A binder at this site must solve two chemical problems at once. The largely helical surface of the target, identified only as a cytoplasmic protein and possibly one domain of it, mixes oily leucine, isoleucine and phenylalanine side chains with glutamates and a glutamine. Covering the oily groups is favorable, but polar groups that lose their water need new partners.

Target sequence: MKKILLVAFQGQPMCFIHVLLNGLELKTAGHECKIIIEGEATTLIPEIIKESHFLHGLYNQVKEAGLIEGVCKACSMKMQVFEQIEKTGLPLLDDMSGHPGMVKYIEKGFEIVNF

Starting antibody Fv: VH: QVQLVQSGAEVKKPGASVKVSCKASGYTSSFDTINWVRQAPGQGLEWMGEILPKYDFKYYDEKFQGRVTMTRDTSISTAYMELSRLRSDDTAVYYCARSNILENSGLDYWGQGTTVTVSS VL: DIQMTQSPSFLSASVGDRVTITCRASQSIGNNLAWYQQKPEKAPKRLIYKASTLASGVPSRFSGSGSGTEFTLTISSLQPEDFATYYCQQRETLPITFGQGTKLEIK

All structures and binding outcomes described here are computed predictions, and none comes from an experiment. Residues are numbered sequentially along each chain, without an antibody numbering scheme. Each mutant is compared with the parent sequence, meaning the best design so far.

Q: What do heavy-chain D56->R and light-chain P95->E do together?

A: Predicted binding is greatly improved, and this mutant becomes the parent sequence. Heavy-chain D56, in CDR-H2, has no steady target contact. Arginine lies against target G57 and Q61, makes backbone hydrogen bonds with L58 and Q61, and reaches E64 for a salt bridge, so its length and positive charge appear to suit this helix. Light-chain position 95, in CDR-L3, has no lasting contact before or after.

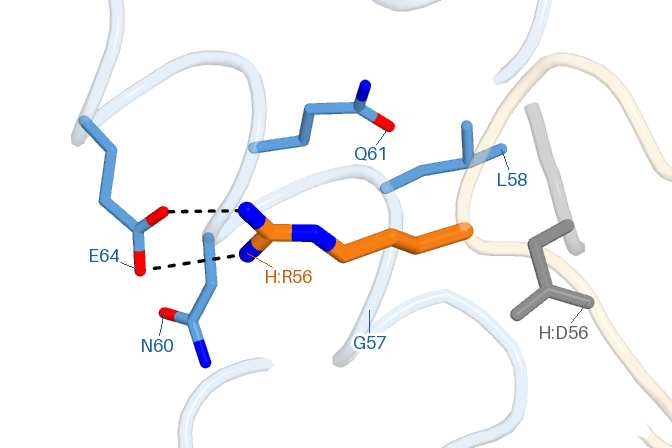
Heavy-chain D56->R, with the old side chain gray, the new one orange, and target residues including G57, Q61 and E64 blue. Each close-up shows one of several predicted models, with close polar atoms joined by dashes; a bond that most other predictions lack is treated as absent in the text.

Q: What if heavy-chain R56->D is made alone?

A: The mutant comes out behind in the prediction. Aspartate gives up all of the arginine's contacts, including the salt bridge to target E64. Since light-chain E95 stays, this comparison shows that the arginine itself contributes.

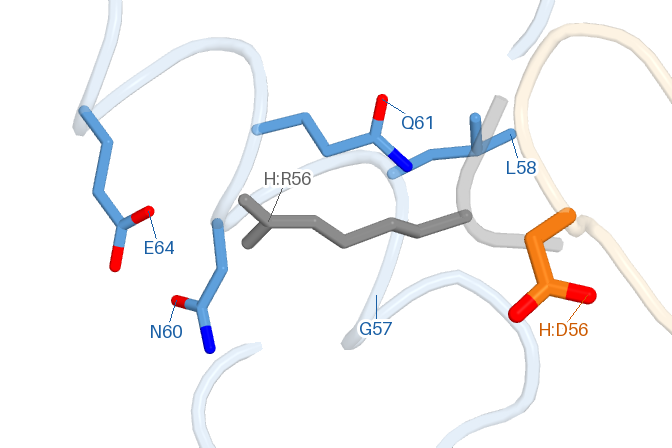
Heavy-chain R56->D beside target G57, L58, Q61 and E64.

Q: How does heavy-chain F31->K fare with heavy-chain R56->T?

A: The pair is predicted to destabilize the complex severely. In CDR-H1, lysine trades the ring's packing against target L21 and E25 for a salt bridge to E25, while heavy-chain K54 and Y55 lose their bonds to that glutamate. Threonine keeps the backbone hydrogen bonds but loses target E64. The new salt bridge may simply displace existing partners, though neither change can be blamed alone.

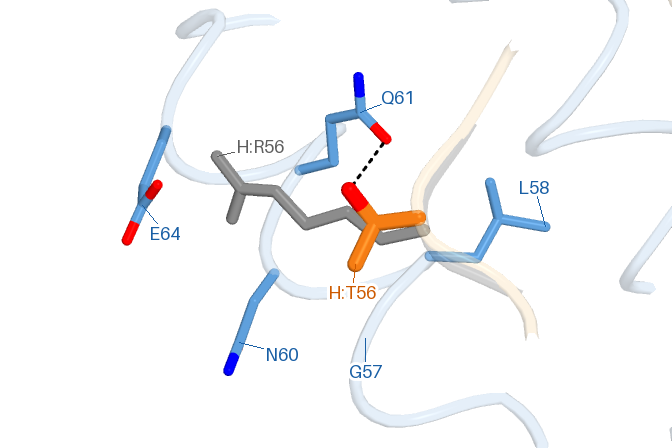
Heavy-chain R56->T near target G57, L58, Q61 and E64.

Q: What follows from heavy-chain Y55->G and R56->Q?

A: Predicted binding is sharply reduced. In the parent, this CDR-H2 tyrosine touches target L21, L24, E25, L58 and Q61 and hydrogen bonds to E25. Glycine has no side chain to fill that space, and glutamine lacks the arginine's charge. These are plausible causes only, because the mutant cannot be placed reliably on the target.

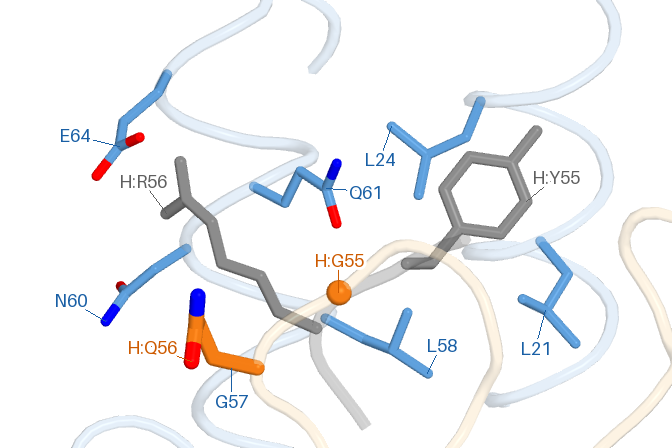
Heavy-chain Y55->G and R56->Q, laid onto the parent's pose, with target L21, L24, L58, Q61 and E64.

Q: What is the effect of heavy-chain I101->Y in CDR-H3?

A: It is expected to hurt badly. Isoleucine rests against target I17, a match of two aliphatic side chains. Tyrosine may be too bulky or too polar for the spot, but the mutant's position is too uncertain to show its contacts.

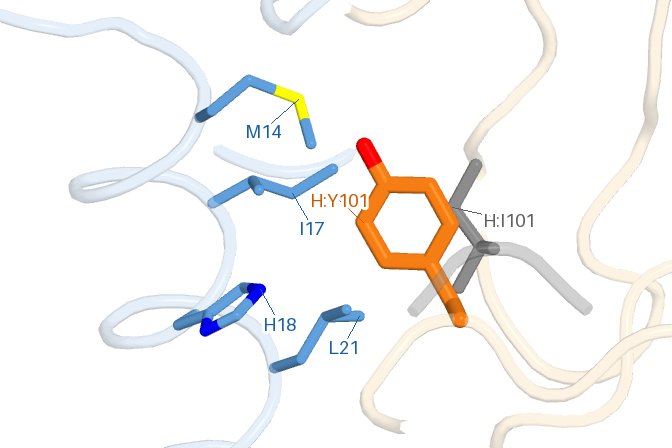
Heavy-chain I101->Y among target M14, I17, H18 and L21.

Q: What happens when heavy-chain R56->D accompanies light-chain A55->T?

A: The combination is predicted to impair binding. The arginine's contacts with target G57, L58, Q61 and E64 disappear again. Light-chain position 55, in CDR-L2, engages the target with neither side chain and offers no visible compensation.

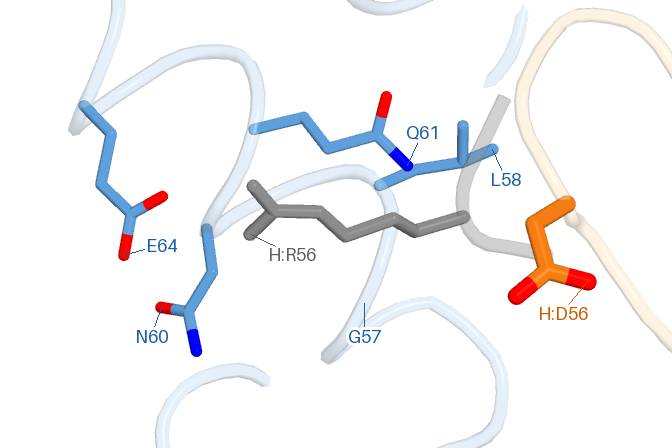
Heavy-chain R56->D with target G57, L58, N60, Q61 and E64.

Q: How does heavy-chain P53->L in CDR-H2 affect the complex?

A: It comes out ahead in the prediction and is carried forward. Neither residue has a steady target contact, and heavy-chain Y55 even loses its packing against target L58, so the contacts do not explain the gain. Proline restricts the backbone, and replacing it might let the loop settle more comfortably.

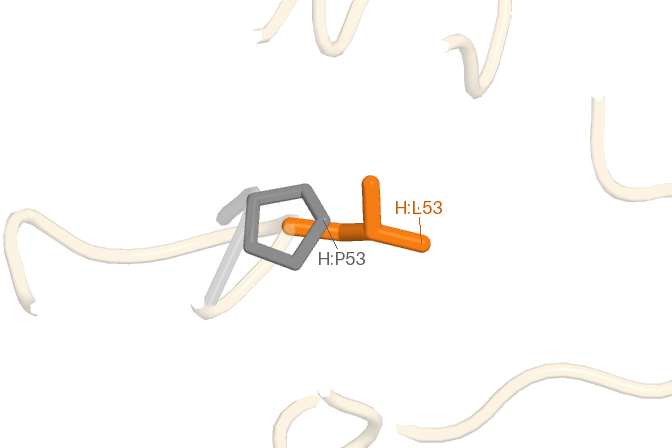
Heavy-chain P53->L, with no target residue close enough to be drawn.

Q: What does heavy-chain Y55->Q do?

A: This mutant falls far behind in the prediction. Tyrosine lies against target L24, E25 and Q61 and hydrogen bonds to E25, whereas glutamine touches L21 and L58 and bonds to Q61. Heavy-chain K54 also loses its salt bridge to target E25, and heavy-chain I101 leaves target I17. Hydrogen bonding alone seems insufficient here, and the ring may help seat the surrounding interface.

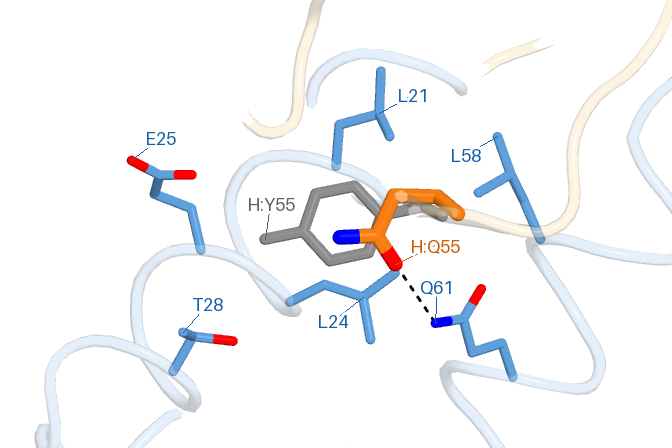
Heavy-chain Y55->Q amid target L21, L24, E25, L58 and Q61.

Q: And heavy-chain F57->Y, further along CDR-H2?

A: Predicted binding is essentially unchanged, and the parent sequence keeps phenylalanine. Both rings cover target F54 and L58. The added hydroxyl finds no bonding partner on the target and appears merely tolerated.

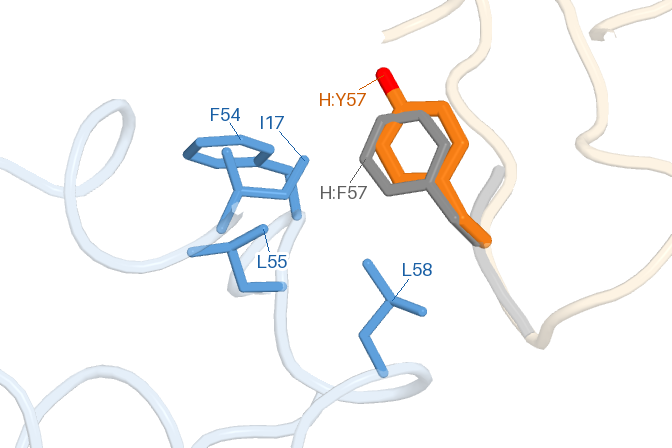
Heavy-chain F57->Y beside target I17, F54, L55 and L58.

Q: What comes of pairing heavy-chain R56->D with light-chain R91->K?

A: The pair is expected to hurt. This time aspartate retains the contact with target G57 and both backbone hydrogen bonds, but loses the packing against Q61 and the salt bridge to E64. That suggests the arginine's value lies in its side chain. Light-chain position 91, in CDR-L3, has no persistent contact either way.

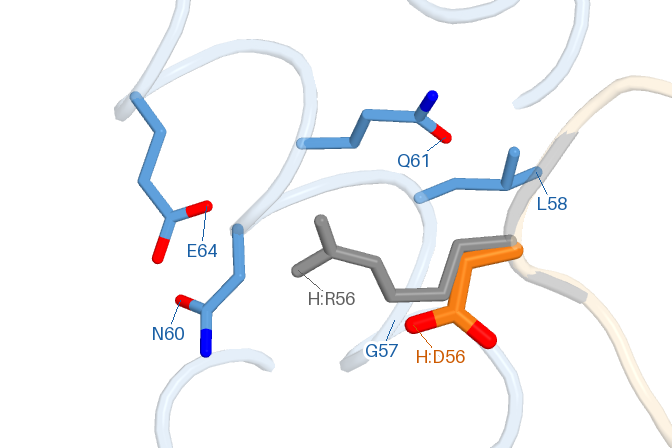
Heavy-chain R56->D alongside target G57, L58, Q61 and E64.

Q: How do heavy-chain F31->N and I101->M compare with the parent sequence?

A: They are predicted to impair binding heavily. Asparagine still touches target E25 but no longer covers L21, while methionine reaches both I17 and L21. Elsewhere, heavy-chain K54 loses its salt bridge, and heavy-chain Y55 and F57 lose some packing. A small polar residue may be a poor neighbor for the target leucine, but the two changes are not separated.

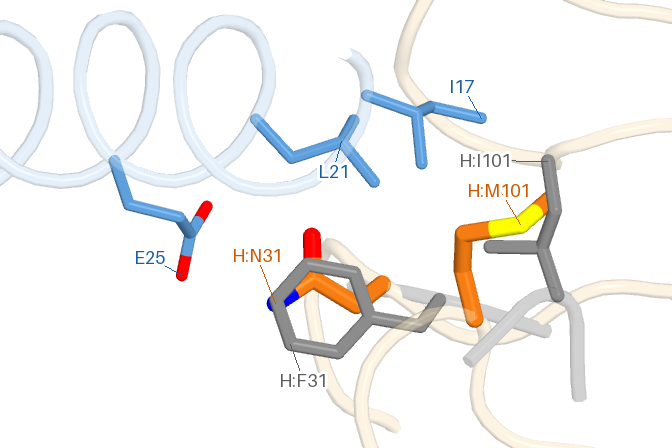
Heavy-chain F31->N and I101->M with target I17, L21 and E25.

Q: What about heavy-chain R56->D together with heavy-chain E103->R?

A: Predicted binding is reduced. Aspartate keeps the backbone hydrogen bonds but cannot pair with target E64, and the new CDR-H3 arginine finds no steady partner. Positive charge apparently needs to sit where it can reach a target carboxylate.

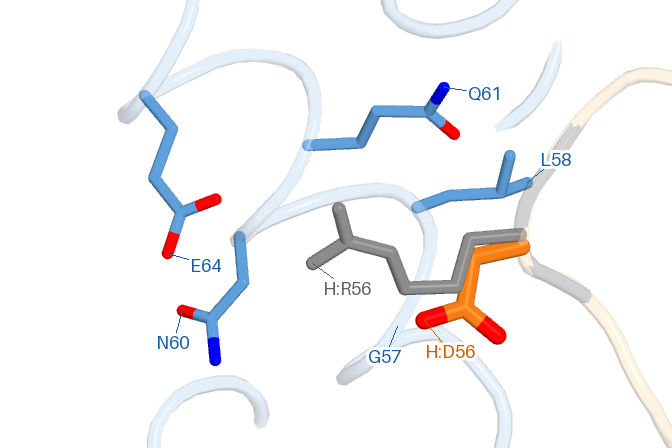
Heavy-chain R56->D near target G57, N60, Q61 and E64.

Q: What results from heavy-chain F31->M with light-chain T93->D?

A: The pair is predicted to stabilize the complex, and both changes enter the parent sequence. Methionine preserves the packing against target L21 and E25, and heavy-chain Y55 gains a hydrogen bond to target T28. In CDR-L3, aspartate just grazes target M14, where threonine has no steady contact. A flexible nonpolar side chain may fit better than the rigid ring, although either change could supply the gain.

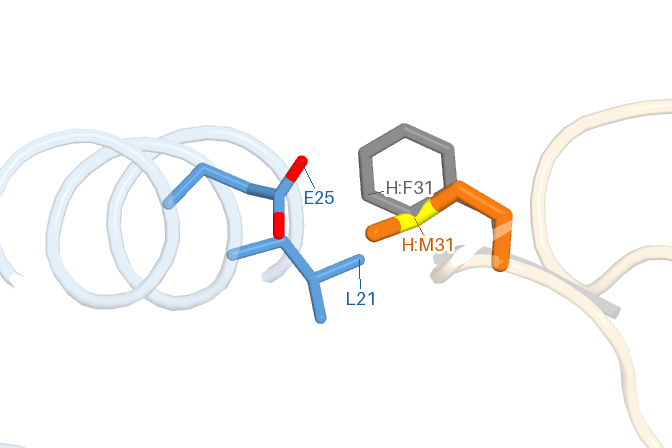
Heavy-chain F31->M next to target L21 and E25.

Q: What do heavy-chain S30->F and I101->L bring?

A: The mutant comes out behind in the prediction. In CDR-H1, phenylalanine replaces serine's hydrogen bond to target E25 with packing against L21 and E25, while heavy-chain M31 and Y55 stop packing against that glutamate. Leucine keeps target I17 but loses L21. Despite new contacts elsewhere with target L24 and H18, covering a carboxylate while removing its partner may be costly, as may the altered branching at heavy-chain position 101.

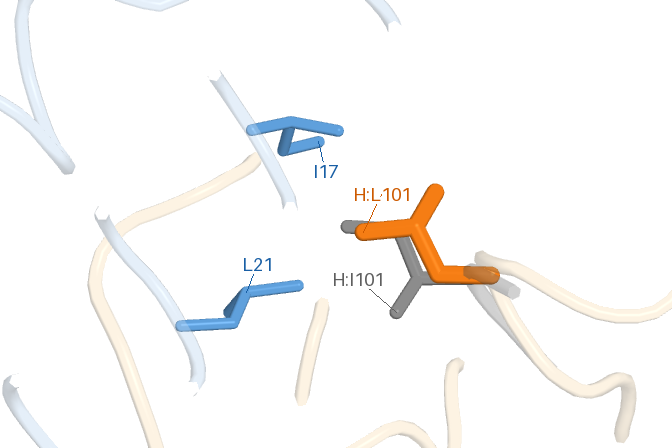
Heavy-chain I101->L beside target I17 and L21.

Q: How does the complex respond to heavy-chain Y55->R and I101->Y?

A: Predicted binding is greatly reduced, and no trustworthy arrangement of the complex emerges. The changes remove a tyrosine that bonds to target E25 and T28 and an isoleucine that covers target I17 and L21. Heavy-chain I101->Y is already very unfavorable alone in an earlier parent, so the arginine's share is unknown.

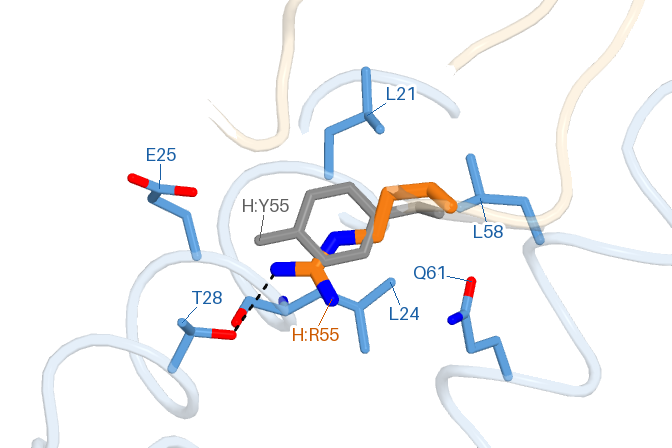
Heavy-chain Y55->R among target L24, E25, T28 and Q61.

Q: What happens with heavy-chain F57->V and light-chain L94->V?

A: Together they are predicted to destabilize the complex strongly. The heavy-chain valine retains target L58 but loses F54, and heavy-chain Y55 loses its bond to target T28 while gaining other packing. The light-chain valine, in CDR-L3, keeps target F54 and adds M14. Since both phenylalanine and tyrosine serve at heavy-chain position 57, loss of the ring is a likely cause, though it is not isolated.

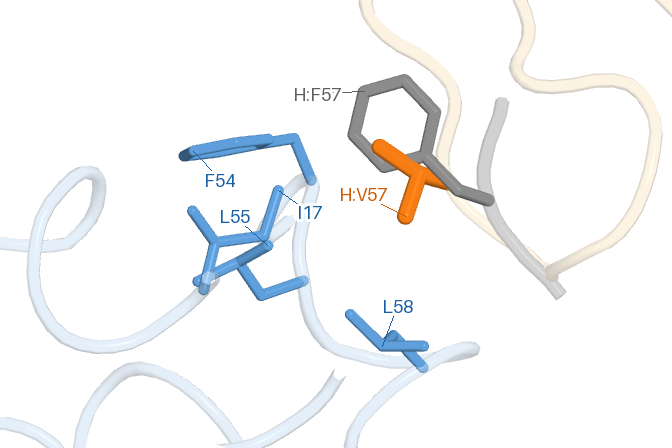
Heavy-chain F57->V with target I17, F54, L55 and L58.

Q: What is the effect of heavy-chain R56->K with heavy-chain L102->V?

A: These changes are expected to hurt a great deal. Lysine keeps the positive charge and most of the arginine's contacts, yet makes no salt bridge to target E64. In CDR-H3, valine touches target H18 in place of L21. Both replacements are shorter, so lost reach may matter at either position.

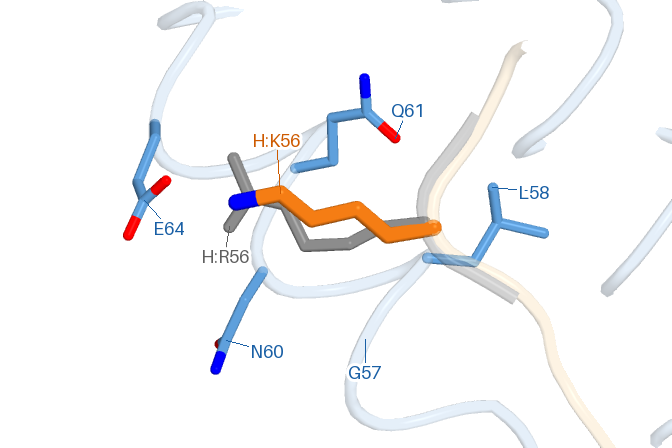
Heavy-chain R56->K beside target G57, L58, Q61 and E64.

The best design overall carries heavy-chain F31->M, P53->L and D56->R with light-chain T93->D and P95->E. It comes out far ahead of the starting antibody in the prediction, and its interface is modelled with confidence.

Final sequence: VH: QVQLVQSGAEVKKPGASVKVSCKASGYTSSMDTINWVRQAPGQGLEWMGEILLKYRFKYYDEKFQGRVTMTRDTSISTAYMELSRLRSDDTAVYYCARSNILENSGLDYWGQGTTVTVSS VL: DIQMTQSPSFLSASVGDRVTITCRASQSIGNNLAWYQQKPEKAPKRLIYKASTLASGVPSRFSGSGSGTEFTLTISSLQPEDFATYYCQQREDLEITFGQGTKLEIK

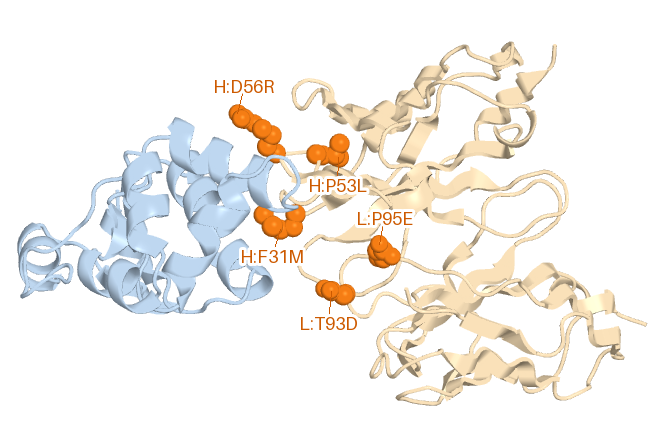
The whole final complex, with the target pale blue, the binder pale orange, and side chains that differ from the start as orange spheres.

Against this target, the predictions favor an interface centered on heavy-chain CDR-H2. Arginine is preferred at heavy-chain position 56, where it lies along target G57 and Q61 and pairs with E64. Heavy-chain position 55 favors tyrosine, which combines packing with hydrogen bonds to target E25 and T28. Heavy-chain position 57 accepts phenylalanine or tyrosine over target F54 and L58, with heavy-chain Y59 and light-chain L94 also covering F54.

Around target I17 and L21, the favored design uses nonpolar side chains: heavy-chain M31, I101 and L102. Nearby, heavy-chain S30 and K54 join Y55 in giving target E25 polar partners. Leucine is preferred to proline at heavy-chain position 53, even without a direct contact.

The predictions argue most directly against aspartate at heavy-chain position 56, glutamine at 55 and tyrosine at 101. With less certainty, because the changes come in pairs, they also discourage polar residues at heavy-chain position 31, valine at 57 or 102, and changes that strip target E25 of its existing partners.